Scientist: An aspartate sits on the strands of this binding site, in mixed company with glutamates, arginines, threonines and leucines. The target is a DUF2470 domain-containing protein from Janibacter: MKDWAELARTVVAGASAIDIGILGRRAPVARHATDAAGAILFALEEVAPECAHLVRPGQRGPLVDAGASDVSSVPHRGRVRGRVELTGRAQVMTEPVCEELLEHLGLTEGQPVARLVPDTITLEWSVECRATRPALVDVAACDYVAAEVDPLAGWQDGWITHLDGSHREDLRRLVEREVQPVATVRPVLADADGLVLREYVGTCRRDIRVEWSRPVGCGCEAQAALRSLLSVTARG

The starting binder is a nanobody: QVQLVESGGGLVRTGGSLRLSCAASGSISRIVIAKWYRQAPGLQREWIATIYRNGLTDYASSVEGRFTGSRENEETVYLYLNNLEPEDTAVYYCEVLISGPWQYYWGQGTQVTVSS

Computed backbone of the complex, before any changes:
Amino acid sequence: MKDWAELARTVVAGASAIDIGILGRRAPVARHATDAAGAILFALEEVAPECAHLVRPGQRGPLVDAGASDVSSVPHRGRVRGRVELTGRAQVMTEPVCEELLEHLGLTEGQPVARLVPDTITLEWSVECRATRPALVDVAACDYVAAEVDPLAGWQDGWITHLDGSHREDLRRLVEREVQPVATVRPVLADADGLVLREYVGTCRRDIRVEWSRPVGCGCEAQAALRSLLSVTARG
Amino acid sequence: QVQLVESGGGLVRTGGSLRLSCAASGSISRIVIAKWYRQAPGLQREWIATIYRNGLTDYASSVEGRFTGSRENEETVYLYLNNLEPEDTAVYYCEVLISGPWQYYWGQGTQVTVSS
């Protein structure tokens, strides 16, 4: 069963850039972070430097919208696995910001860090969808705050790219009873619960989830879980 | 191919009301966020209202209490302009985020003129 809040957190945390919109301006922000509640931290000056004075500590800031896309490194015909659109108000952080965060955001001492706490979250998710249309889900803000990021996020794209380049026949064997003989099978996503493989037959596609025997918490466990699945398939 | 159709502008006397509409069309057109802006001659474009998919709305202080945004369905939003004053004279624009392409689209604008 899909945990939509976890997926939304994972899309935001893993995005290489987030599109930030404020007061009619919009820019991709490559340097961003999320805190434990999933709020987005960014440099307001990268998007709208003239608006820095409007986002003050303790004041209701302007409306900000943020868009994040989860784009597969495997060259599928449709590479976007999901998209999150968030909206809320930004506030300048009132507490001291550590040097590591400032460096990550490309800022120096004295430059403000904006914090966007989402009021609304919309997730579009295309992985494991049967219809020709992705799922479009409104995620409750309380569920978003409480959710965790998938432990394989950030690592899994390099792994599935390697699997796609070097291990396609092994992956096909995992789902051989479920796919058509002429189908092409490529990996699309790996997460704590399994590996999603995409079957292509002509212009048609569908996704098949292969579950690990138990949830994994890191890349090493995922690799071991895959080896275990492949050894069982070979014996069968 | 997303197309936006704005309507509802016109000439109205001080104290009058208008309803602006913004409708998205195309084979799949779902408005996730709709924003309303206005631009008076010689001035910069001013954000005035945002309408979210889940019904939440927000307003600029200049129009709060007089203007009301609402969503009719996934393809159409309204902006009700009440107690209009000559200072509200402007071209009103909608900007919408459409799911699927996940891009913002602008309407062509509709003129609102408030006479004394």

Colleague: That aspartate is the target's D65. Numbering runs sequentially along each chain rather than by an antibody scheme. Each mutant is compared with the baseline, the best design so far. All structures and binding effects here are computed predictions, not measurements.

Scientist: In the binder's CDR1, K35 forms a salt bridge with target D65 and lies near the positive target residue R26. What does K35G do?

Colleague: Predicted binding is improved, and this mutant becomes the baseline. G35 makes no steady contact, but binder Y52 now meets D65 and hydrogen-bonds to the backbone of target L63. Binder Y37 and W102 lose contact with target G24 and L136, respectively. Relieving repulsion from R26 may outweigh losing the salt bridge.

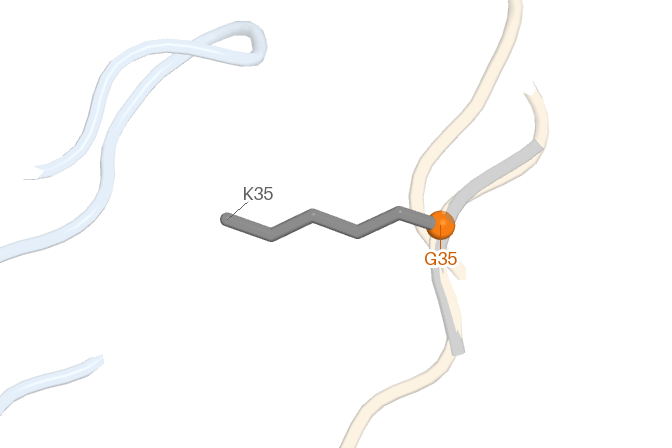
K35G is shown with no target residue close enough to draw; close-ups show old side chains in gray, new ones in orange and target residues in blue. These views use one predicted model apiece and draw its polar contacts as dashes; only those that persist from model to model count as bonds in the text.

Scientist: Nearby, binder I33 rests against target D65. What about I33S?

Colleague: Computed binding goes down sharply, and the binder has no reliable placement. Serine may be too short to reach the target.

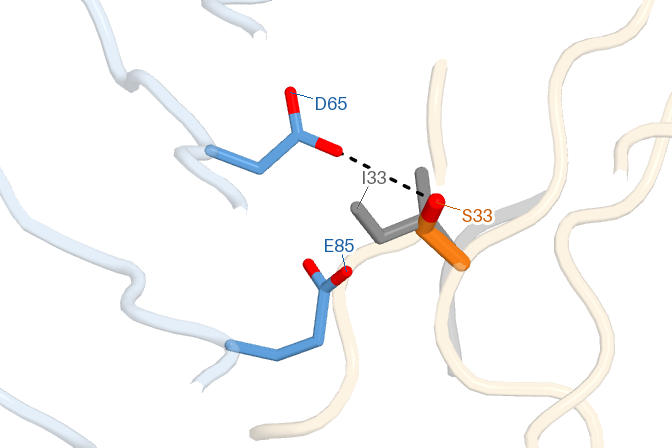
I33S is shown with target D65 and E85.

Scientist: In CDR2, R53 hydrogen-bonds to target T122 and forms a salt bridge with target D138. How does R53S fare?

Colleague: It is far less likely to bind, by the model, and its position is uncertain. A short, neutral side chain presumably cannot replace those interactions.

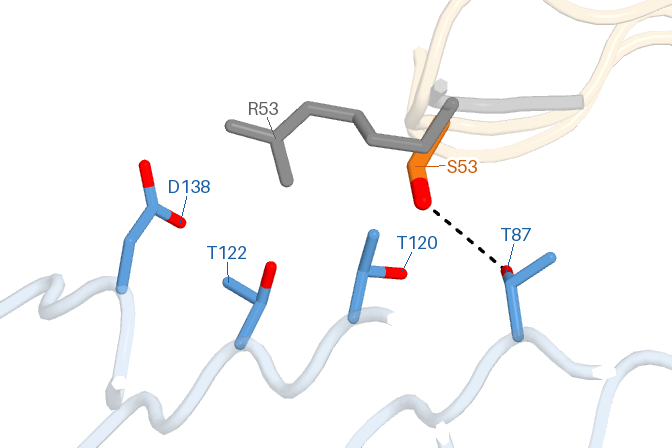
R53S appears with target T87, T120, T122 and D138.

Scientist: Y104, in CDR3, lies against target R26. What happens with Y104I?

Colleague: The mutation is predicted to destabilize the complex greatly, leaving no clear arrangement. An aromatic ring can lie against arginine's flat, charged end, which branched isoleucine probably cannot imitate.

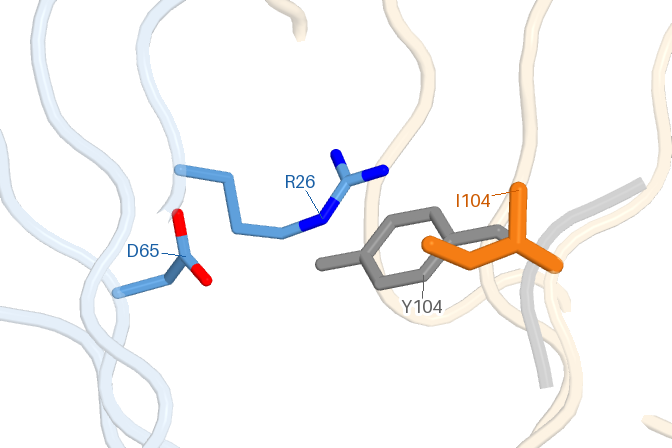
Y104I is drawn beside target R26 and D65.

Scientist: In the same loop, L97 touches target E85. And L97Y?

Colleague: Predicted binding is much reduced, with no dependable structure to inspect. The larger ring may crowd a space that fits leucine.

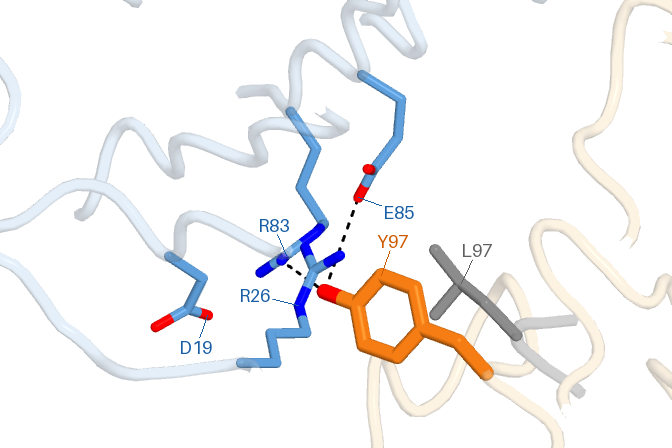
L97Y is shown with target D19, R26, R83 and E85.

Scientist: What if R53H replaces the binder arginine that engages target T122 and D138?

Colleague: Computed binding goes down. Histidine only grazes those residues, although binder S99 gains contact with target L136. Being shorter and mostly uncharged, histidine is probably a poor partner for D138.

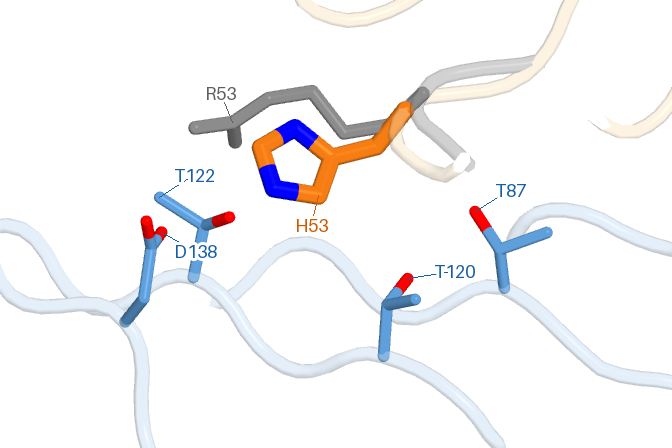
R53H appears among target T87, T120, T122 and D138.

Scientist: L56, in CDR2, leans on target L63. What comes of L56G?

Colleague: By the model, this mutant is much less likely to bind, and it finds no settled position. Removing the side chain probably sacrifices a hydrophobic contact between the leucines.

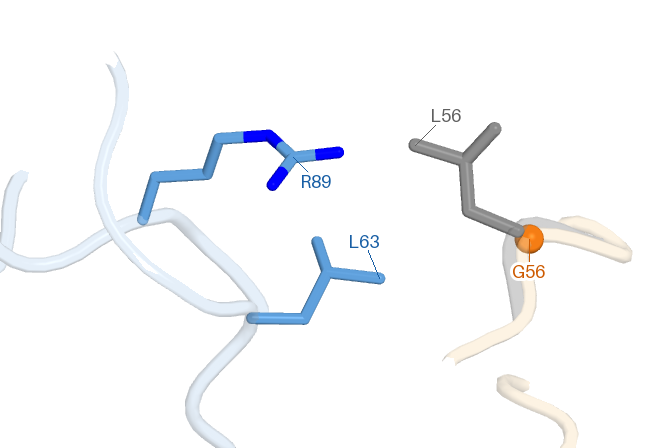
L56G is drawn with target L63 and R89.

Scientist: G100, in CDR3, just brushes target E124. Does G100S matter?

Colleague: Predicted binding is greatly reduced, and no convincing complex emerges. So faint a contact does not explain that, though the loop may need glycine's backbone freedom.

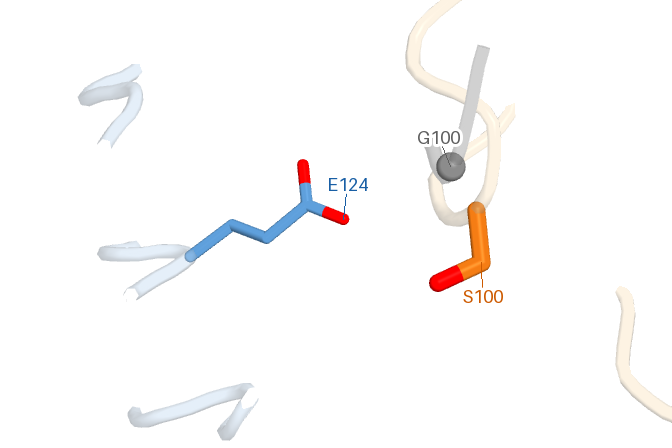
G100S is shown beside target E124.

Scientist: Binder W102 lies across target R83, E85 and E124, and hydrogen-bonds to E124. How about W102S?

Colleague: It is predicted to destabilize the complex severely, leaving the new contacts unknown. Serine can form hydrogen bonds, but likely cannot make up for tryptophan's reach and broad surface.

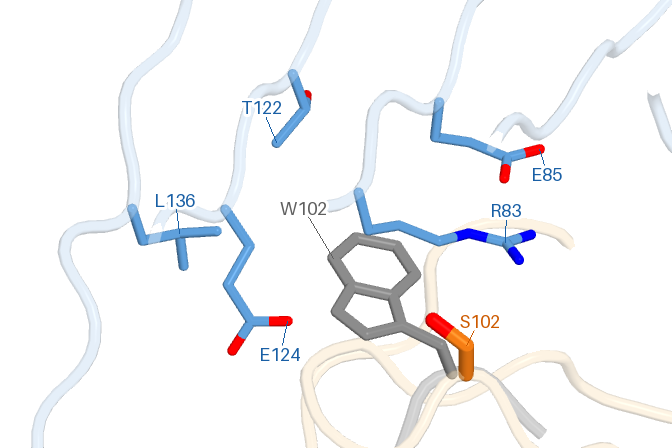
W102S appears with target R83, E85, T122, E124 and L136.

Scientist: R53E reverses the binder's charge where arginine meets target T122 and D138. What follows?

Colleague: Computed binding goes down steeply, without a trustworthy placement. Glutamate would be expected to repel D138, where arginine attracts it.

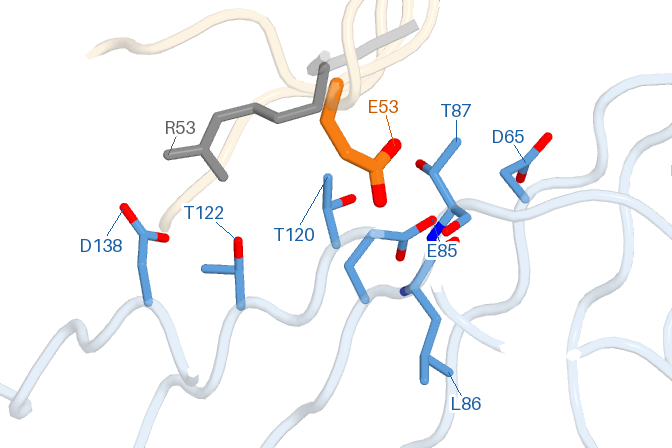
R53E is shown with nearby target residues, including T122 and D138.

Scientist: L56F puts a ring where the binder's leucine touches target L63. What is the prediction?

Colleague: The mutant is far less likely to bind, by the model, and its orientation is unresolved. Phenylalanine is also hydrophobic, so size or shape seems to matter here.

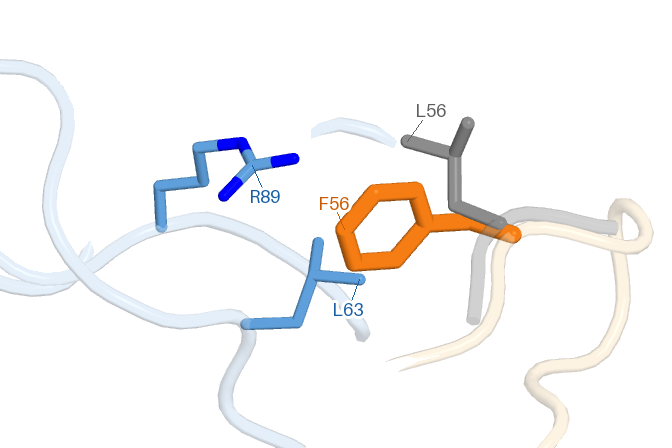
L56F is drawn beside target L63 and R89.

Scientist: And Y104S, at the binder tyrosine lying against target R26?

Colleague: Predicted binding is strongly reduced, with no well-defined complex. Neither serine's hydroxyl nor isoleucine's hydrophobic bulk substitutes for tyrosine, which suggests that the ring matters.

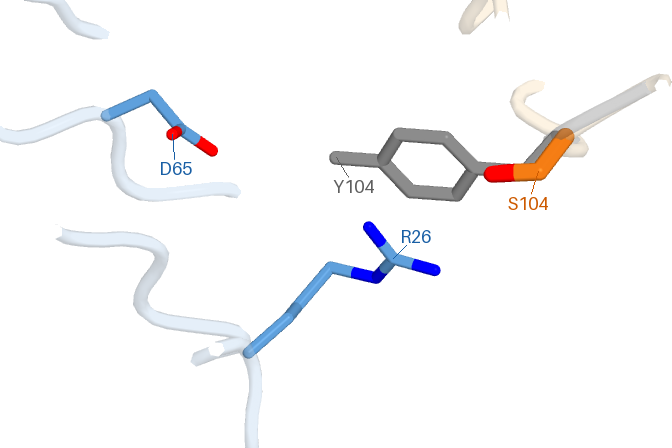
Y104S appears with target R26 and D65.

Scientist: How does L56K do, replacing the binder leucine beside target L63?

Colleague: Computed binding goes down a long way, and the binder cannot be placed with confidence. A charged tip probably suits this hydrophobic contact poorly.

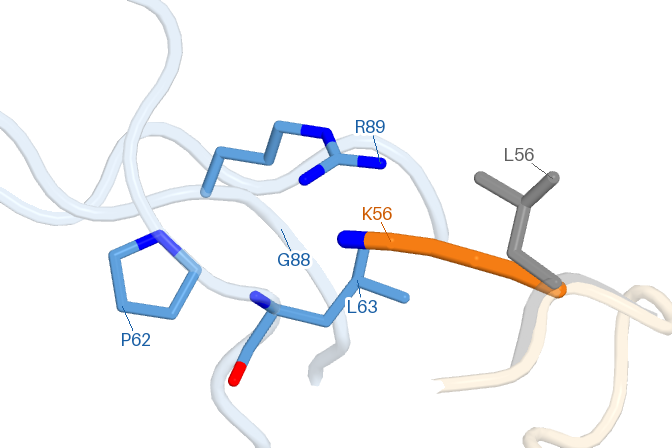
L56K is shown with target P62, L63, G88 and R89.

Scientist: Q103, in CDR3, has no lasting contact with the target. What about Q103D?

Colleague: This mutation is predicted to destabilize the complex greatly, and no reliable structure results. The contacts offer no explanation. Added negative charge might disturb the loop or repel the site's acidic residues.

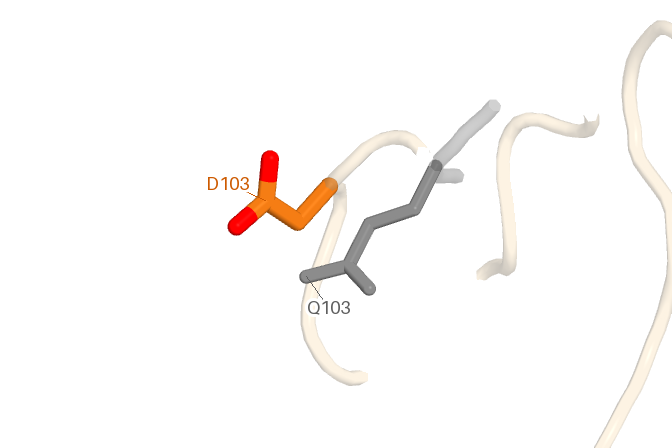
Q103D is shown with no target residue near enough to draw.

Scientist: R53M keeps a long side chain where the binder's arginine reaches target T122 and D138. How does it compare?

Colleague: Predicted binding is much reduced, and the geometry is uncertain. Length alone seems insufficient. Together, the replacements here point to a need for arginine's charge and hydrogen bonding.

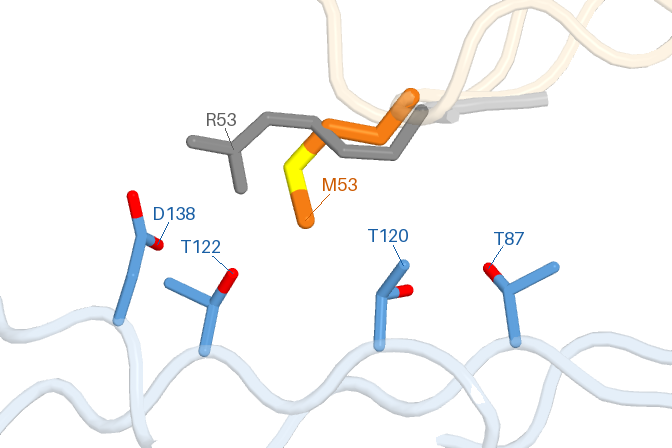
R53M is drawn with target T87, T120, T122 and D138.

Scientist: The baseline still carries only K35G, with binder I33 against target D65. What does I33K do?

Colleague: Computed binding goes up sharply, making this the baseline. K33 still lies against D65 and adds a salt bridge to it, so length combined with positive charge probably explains the gain. Binder I28 now touches target R133, and binder R30 pairs with target E124, though it also nears the like charge of R133. Binder Y52 and D58 lose their hydrogen bonds to the backbone of target L63.

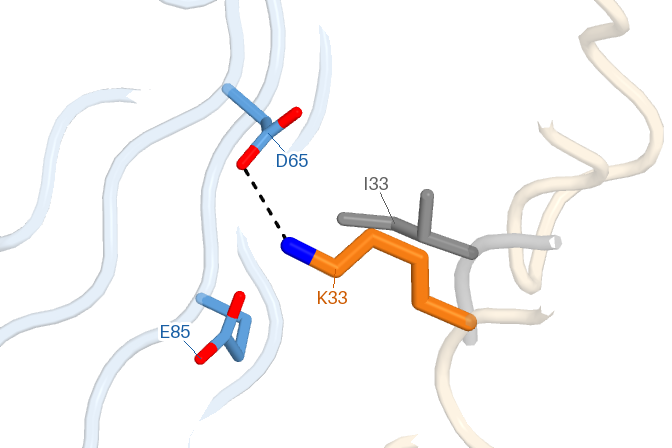
I33K is shown with target D65 and E85.

Scientist: D58, in CDR2, rests against target L63. What happens with D58N?

Colleague: The mutant is more likely to bind, by the model, and the mutation is kept. N58 still touches L63, while binder K33 gains a salt bridge with target E85. A neutral amide may be easier to bury beside leucine than a charged carboxylate.

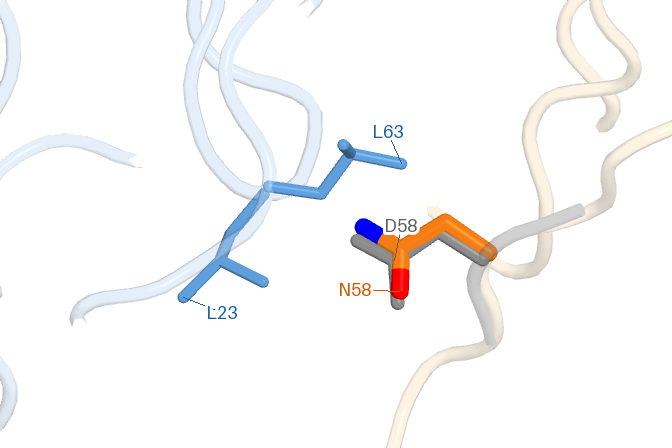
D58N appears with target L23 and L63.

Scientist: Which design comes out best overall?

Colleague: The one carrying K35G, I33K and D58N, whose predicted binding is greatly improved over the start, with a confidently modelled interface: QVQLVESGGGLVRTGGSLRLSCAASGSISRIVKAGWYRQAPGLQREWIATIYRNGLTNYASSVEGRFTGSRENEETVYLYLNNLEPEDTAVYYCEVLISGPWQYYWGQGTQVTVSS

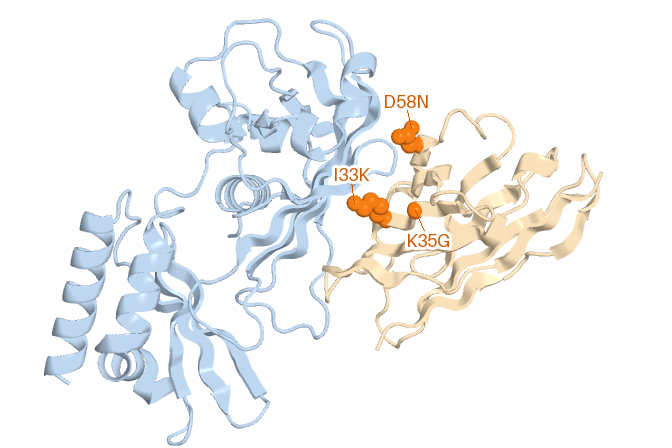
The whole final complex shows the target in pale blue and the binder in pale orange, with orange spheres marking the side chains changed from the start.

Scientist: So what does this target want from a binder?

Colleague: The predictions favor well-placed positive charges: lysine at binder position 33 for target D65 and E85, and arginine at 53 for target D138. At binder position 35, where lysine approaches target R26, they prefer glycine. Against target L63, they favor leucine at 56 and asparagine over aspartate at 58.

In CDR3, they favor keeping W102 across target R83, E85 and E124, Y104 against target R26, and L97 against E85. Binder G100 and Q103 also seem worth keeping, despite little direct contact. By the model, the things to avoid are losing those aromatic rings, shrinking position 33, removing the positive charge at 53, enlarging 97, and changing the size or charge of 56.